Side-chain edits in a minibinder against a GmrSD domain protein

The starting design is a 68-residue minibinder with three helices, modelled against a GmrSD restriction endonucleases N-terminal domain-containing protein from Cyanophyceae. The target sequence may be just one domain of that protein.

Target: MRSQLEQITLQDRNAAEMEIRDNRQQINYDTKQYPVEILVQKYMEGIDDDTNKLFIPDYQREMTWDEARQSKFIESVILGLPIPYLFVADLGDDENDESRLEIVDGAERIRTLTRFVNNELTLSGLKKLEHLNGFKFSDLLMPRQRHFNRTTLRVIQLSKTANEEFRRDLFERLQSF

Starting design: SATLRLFEALARAYLAYRTIYRAELRGYAPPDASPREQRRARRELGRNMSPALRRALEEYARVRSLLQ

Helix 1 supplies most of the interface. Binder residues F7, L10, A11 and Y14 cover a largely hydrophobic surface, mostly on strands, that includes target I27, Y85, F87, V104, I156 and L158. Binder L15 rests against a target helix at N163 and F166, while binder Y17 and Y21 meet Y59 in a target loop. From helix 2, R42 forms a salt bridge with target D58, and from helix 3, Y60 and R64 reach target Q60, V104 and D105.

All structures and outcomes here come from computational prediction and assessment of the interface, with nothing measured. Each round is compared with the current lead, which at first is the starting design.

Round 1 changes L to E at position 4 and E to Q at position 8. Predicted affinity is much higher, and the variant becomes the current lead. Binder E8 has no stable partner, whereas Q8 lies against target Q26 and I27, hydrogen bonding to Q26 and the backbone of I27. An amide can both donate and accept hydrogen bonds, which plausibly suits this loop. Binder E4 only grazes target Y29, where L4 was packed, and binder F7 picks up that contact. The contacts point toward Q8, but this round cannot separate the edits.

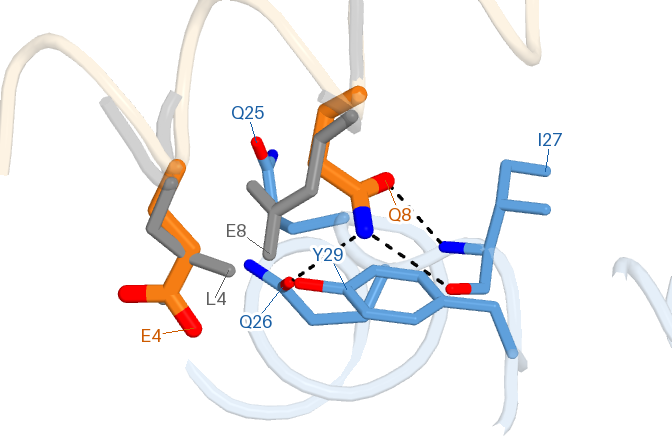
L to E at position 4 and E to Q at position 8, with old side chains in gray, new ones in orange, and target Q25, Q26, I27 and Y29 in blue. Only one of the repeated predictions is pictured each time, with dashes for its possible hydrogen bonds; the discussion ignores those that don't recur across predictions.

Round 2 pairs L to G at position 15 with R to P at position 18. Predicted affinity is far lower. In the current lead, L15 sits against target N163 and F166, and R18 touches target L91 and forms salt bridges with D93 and E102. The variant cannot be placed reliably on the target. Glycine and proline both tend to destabilize helices, so either could be responsible.

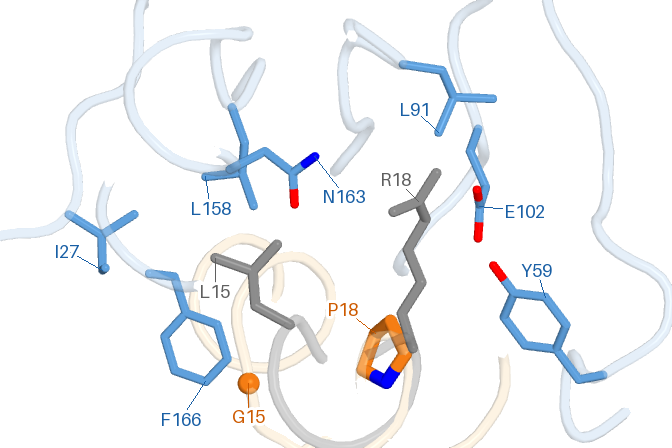
L to G at position 15 and R to P at position 18, laid onto the current lead's pose near target L91, E102, N163 and F166.

In round 3, R to K at position 18 and R to D at position 22 leave predicted affinity about the same. Binder K18 keeps the salt bridge to target E102 but gives up L91 and D93. At position 22, reversing the charge swaps a salt bridge with target D93 for one with R167. The target offers both charges here, and neither edit is carried forward.

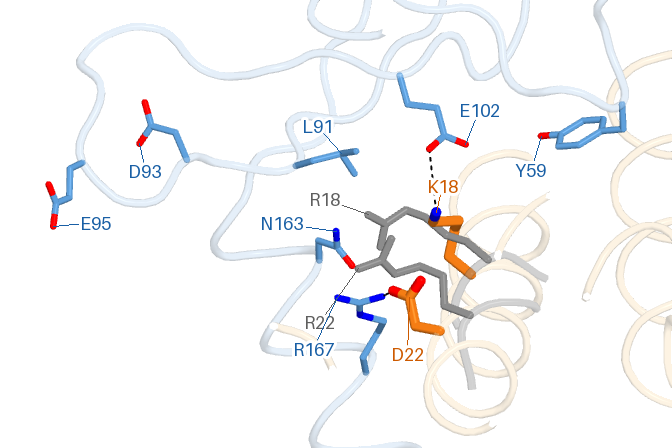
R to K at position 18 and R to D at position 22, with target L91, D93, E102 and R167.

Round 4 changes A to Y at position 11, and predicted affinity is much lower. The methyl group of binder A11 fits against target I27 and L158, while the tyrosine variant has no dependable binding pose. The likely reason is that a large ring cannot fit where the helix comes so close to the target.

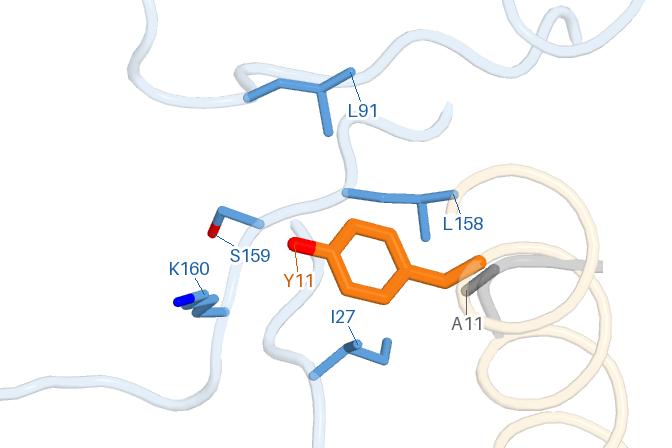
A to Y at position 11, beside target I27, L91 and L158.

Round 5 takes R to K at position 18 alone. Predicted affinity is essentially unchanged, so the current lead stays. Lysine again pairs with target E102 and lets go of L91 and D93. Elsewhere, binder Y14 gains target L158 and binder R64 loses its salt bridge to target D105. The extra contacts of arginine at position 18 appear to add little.

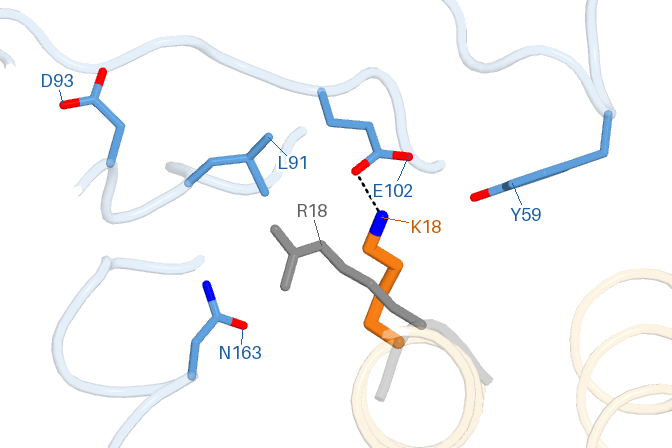
R to K at position 18, with target L91, D93 and E102.

With G to L at position 46 in round 6, predicted affinity holds about level. This helix 2 glycine has no lasting contact with the target, and leucine only brushes target Y59. The added hydrophobic surface probably stays mostly unburied, and the edit is not kept.

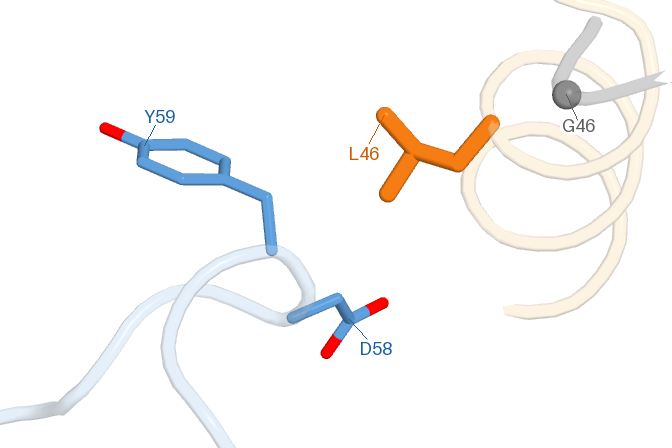
G to L at position 46, near target D58 and Y59.

Round 7, Y to K at position 60, gives lower predicted affinity. Binder Y60 hydrogen bonds to target Q60 and the backbone of V104. Lysine makes neither bond and hardly reaches Q60. The rigid ring seems to hold its hydroxyl in a spot where a flexible, charged side chain does not settle.

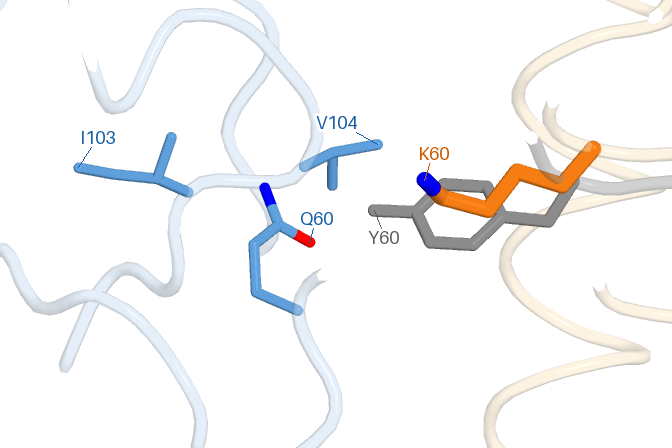
Y to K at position 60, with target Q60, I103 and V104.

Round 8 combines L to Q at position 10 with R to D at position 64. The result is a far lower predicted affinity, with no trustworthy model of the complex. Binder L10 normally covers target F87 and V104, and binder R64 bonds with target Q60 and D105. Glutamine would put a polar group on a hydrophobic patch, and aspartate would bring a negative charge toward D105. Their shares of the loss are unknown.

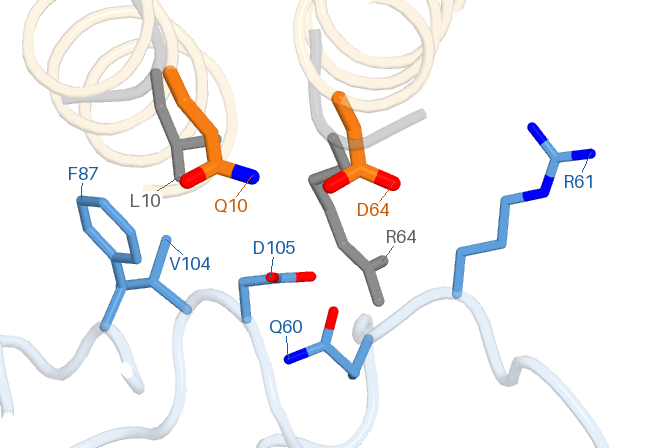
L to Q at position 10 and R to D at position 64, laid onto the current lead's pose near target Q60, F87, V104 and D105.

The edits in round 9 are Y to K at position 14 and Y to R at position 21. Predicted affinity is much lower, and the binder's placement becomes uncertain. In the current lead, Y14 lies against target Y59, E102 and V104 and hydrogen bonds to E102, while Y21 only skims target D58. Losing the ring at position 14 looks the more likely cause, though neither edit is isolated.

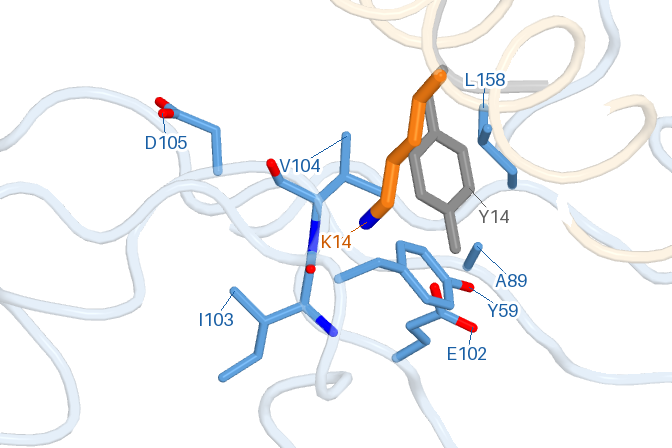
Y to K at position 14, laid onto the current lead's pose among target Y59, A89, E102 and V104.

Round 10 changes R to N at position 18, with little effect on predicted affinity. Asparagine gives up the salt bridges to target D93 and E102 and hydrogen bonds to N163 instead, while binder E4 gains a hydrogen bond to target Y29. Positive charge therefore seems optional at position 18. The current lead is unchanged.

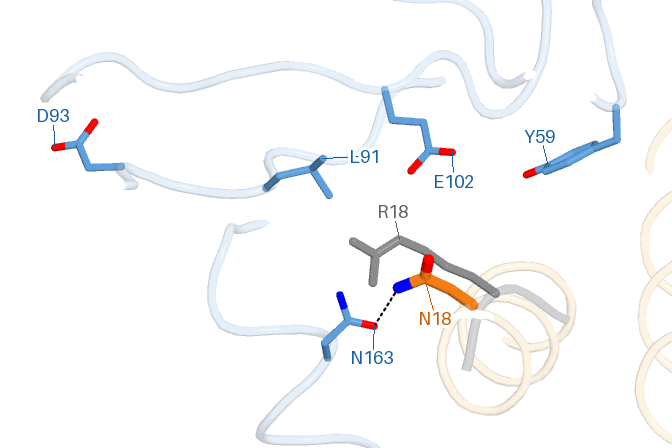
R to N at position 18, with target D93, E102 and N163.

After R to H at position 64 in round 11, predicted affinity is lower. Histidine still touches and hydrogen bonds to target D105, but arginine's salt bridge there and its hydrogen bond to target Q60 are gone. Binder Q8 also loses its bond to target Q26. A shorter side chain may be unable to serve Q60 and D105 together.

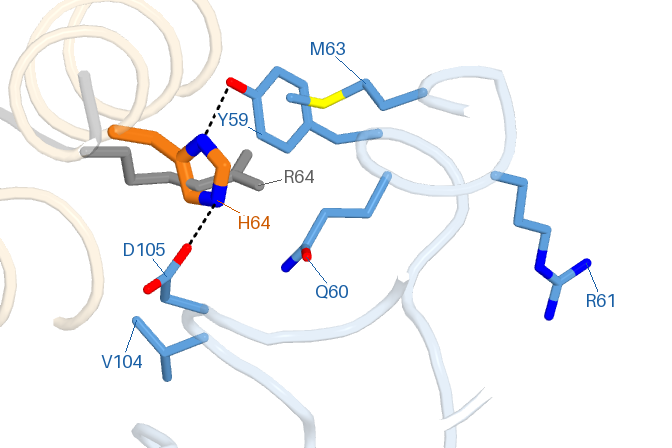
R to H at position 64, near target Q60, V104 and D105.

Round 12 makes R to P at position 18 by itself. Predicted affinity is far lower, and no reliable pose emerges. Arginine's contacts with target L91, D93 and E102 are an unlikely explanation, since asparagine loses them at no clear cost. Proline lacks a backbone amide hydrogen and probably distorts helix 1. This edit is enough to produce a loss like that of round 2, which leaves the effect of glycine at position 15 open.

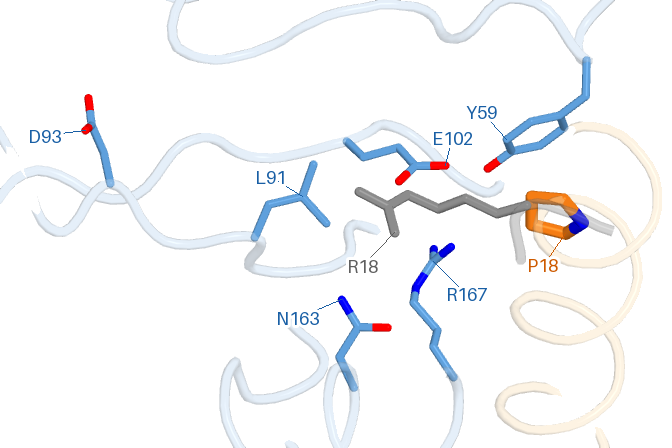
R to P at position 18, with target L91, D93, E102 and N163.

Round 13 brings F to S at position 7 together with L to A at position 15. This variant has much lower predicted affinity and no well-defined position on the target. Binder F7 nestles among target Y29, Y85, F87 and I156, and binder L15 meets target N163 and F166. Both replacements are smaller and presumably leave hydrophobic surface uncovered, but the loss cannot be assigned to either one.

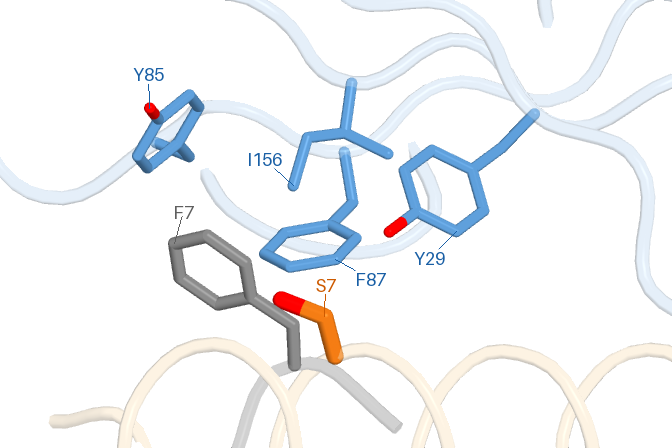
F to S at position 7, among target Y29, Y85, F87 and I156.

Round 14 changes Y to F at position 17. Predicted affinity is higher, and the edit joins those of round 1 in the current lead. Either ring rests against target Y59, so the hydroxyl appears unnecessary and may be costly to shield from water. Binder Y14 gains target L158, and binder R64 now touches target D105 without a salt bridge. Similar shifts occur in variants that do not improve, so the contacts do not fully explain the gain.

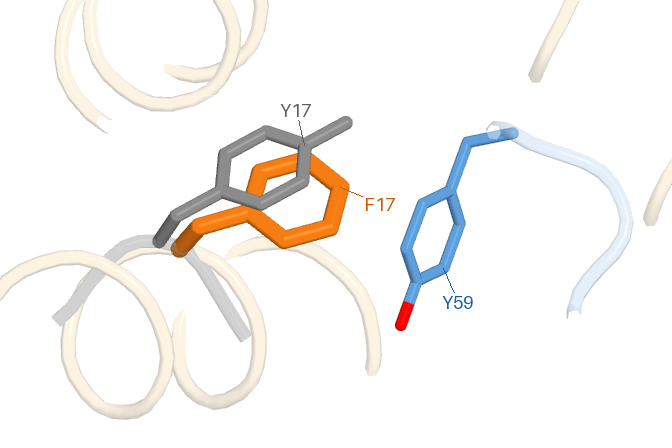
Y to F at position 17, beside target Y59.

In round 15, Q to I at position 8 and R to I at position 64 make predicted affinity much lower. Binder I8 has only glancing contact with target Q25, I27 and Y29, and glutamine's hydrogen bonds disappear. Binder I64 still touches target D105 but cannot bond to Q60. Binder F7 also loses target Y29, and binder R12 its bond to the backbone of target Q25. Both sites seem to prefer polar partners.

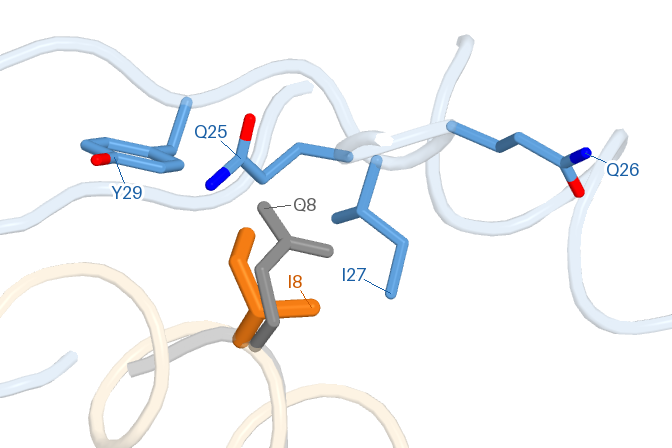
Q to I at position 8, with target Q25, Q26, I27 and Y29.

Round 16 changes F to Y at position 7 and Y to W at position 14. Predicted affinity is about the same, and the current lead stands. Each new ring keeps the neighbors of the old one, and W14 preserves the hydrogen bond to target E102. These sites appear to accept other aromatics, at least in this combination. Binder Q8 loses its bond to target Q26 without an evident net cost.

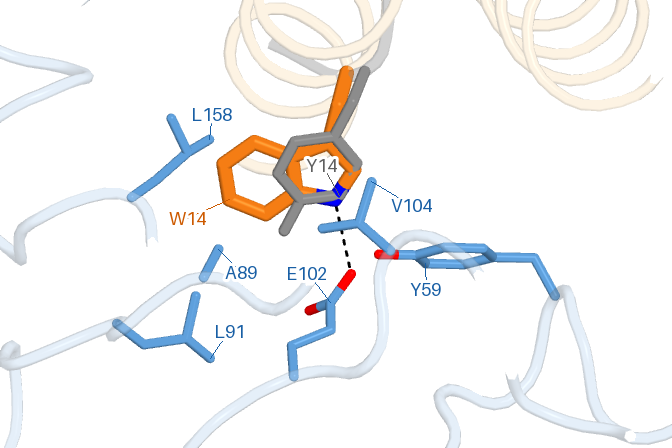
Y to W at position 14, among target A89, L91, E102, V104 and L158.

Round 17 applies R to D at position 22 alone, and predicted affinity hardly moves. In the current lead R22 has no consistent partner, while D22 forms a salt bridge with target R167 and binder R18 loses touch with target L91. The new charge pair may repay little more than the cost of displacing water. The edit is not carried forward.

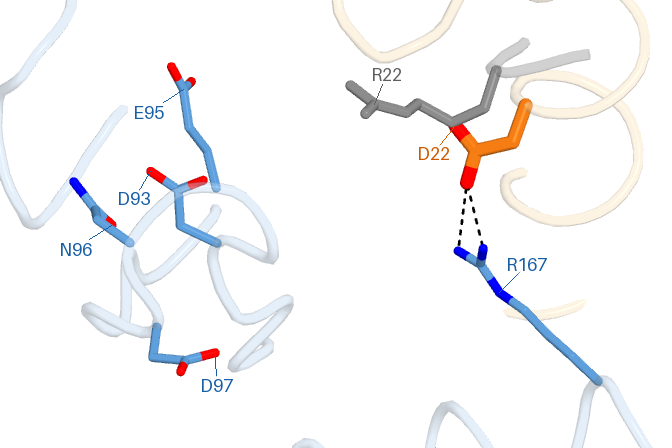
R to D at position 22, near target D93, E95 and R167.

Round 18 takes Q to I at position 8 on its own, and predicted affinity is lower. Isoleucine makes no persistent contact, so the packing and hydrogen bonds at target Q26 and I27 are lost. Binder F7 and R12 also lose their packing against target Y29 and R24, respectively. This supports a role for glutamine in holding this end of helix 1 to the loop. The loss is smaller than in round 15, suggesting that isoleucine at position 64 adds its own penalty there.

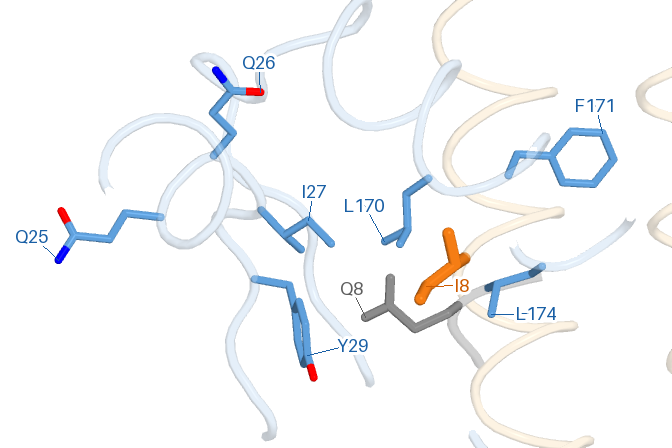
Q to I at position 8, with target Q26, I27, Y29, L170 and F171.

The best design overall is the lead from round 14, which carries L to E at position 4, E to Q at position 8 and Y to F at position 17. Its predicted affinity is much higher than that of the starting design, and its interface is modelled with confidence.

Final design: SATERLFQALARAYLAFRTIYRAELRGYAPPDASPREQRRARRELGRNMSPALRRALEEYARVRSLLQ

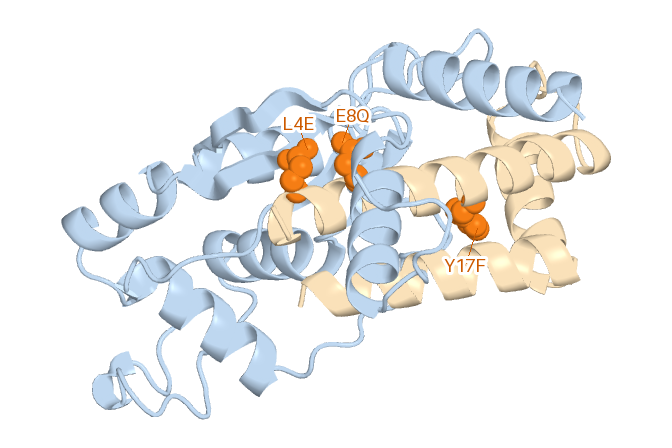
The whole final complex, with the target in pale blue, the binder in pale orange and the side chains that differ from the start as orange spheres.

Against this target, the predictions favor an unbroken helix 1 with a hydrophobic face. That face has an aromatic at position 7 for the cluster around target Y85 and F87, leucine at 10, a small alanine at 11, an aromatic at 14 that can hydrogen bond to target E102, and leucine at 15. The evidence for positions 7, 10, 14 and 15 comes only from contacts and paired edits. At position 17, phenylalanine is preferred to tyrosine against target Y59.

Around that face, the predictions favor well-placed hydrogen bonds: glutamine at 8 for the target loop at Q26 and I27, tyrosine at 60 for target Q60 and the V104 backbone, and arginine at 64 to span target Q60 and D105. Rearranging salt bridges at positions 18 and 22, or adding leucine at 46, makes little predicted difference. The changes to avoid are proline within helix 1, bulk at position 11, isoleucine at 8, replacing Y60 or R64 with side chains that miss their polar partners, and probably small or polar non-aromatic residues in place of the large hydrophobic ones.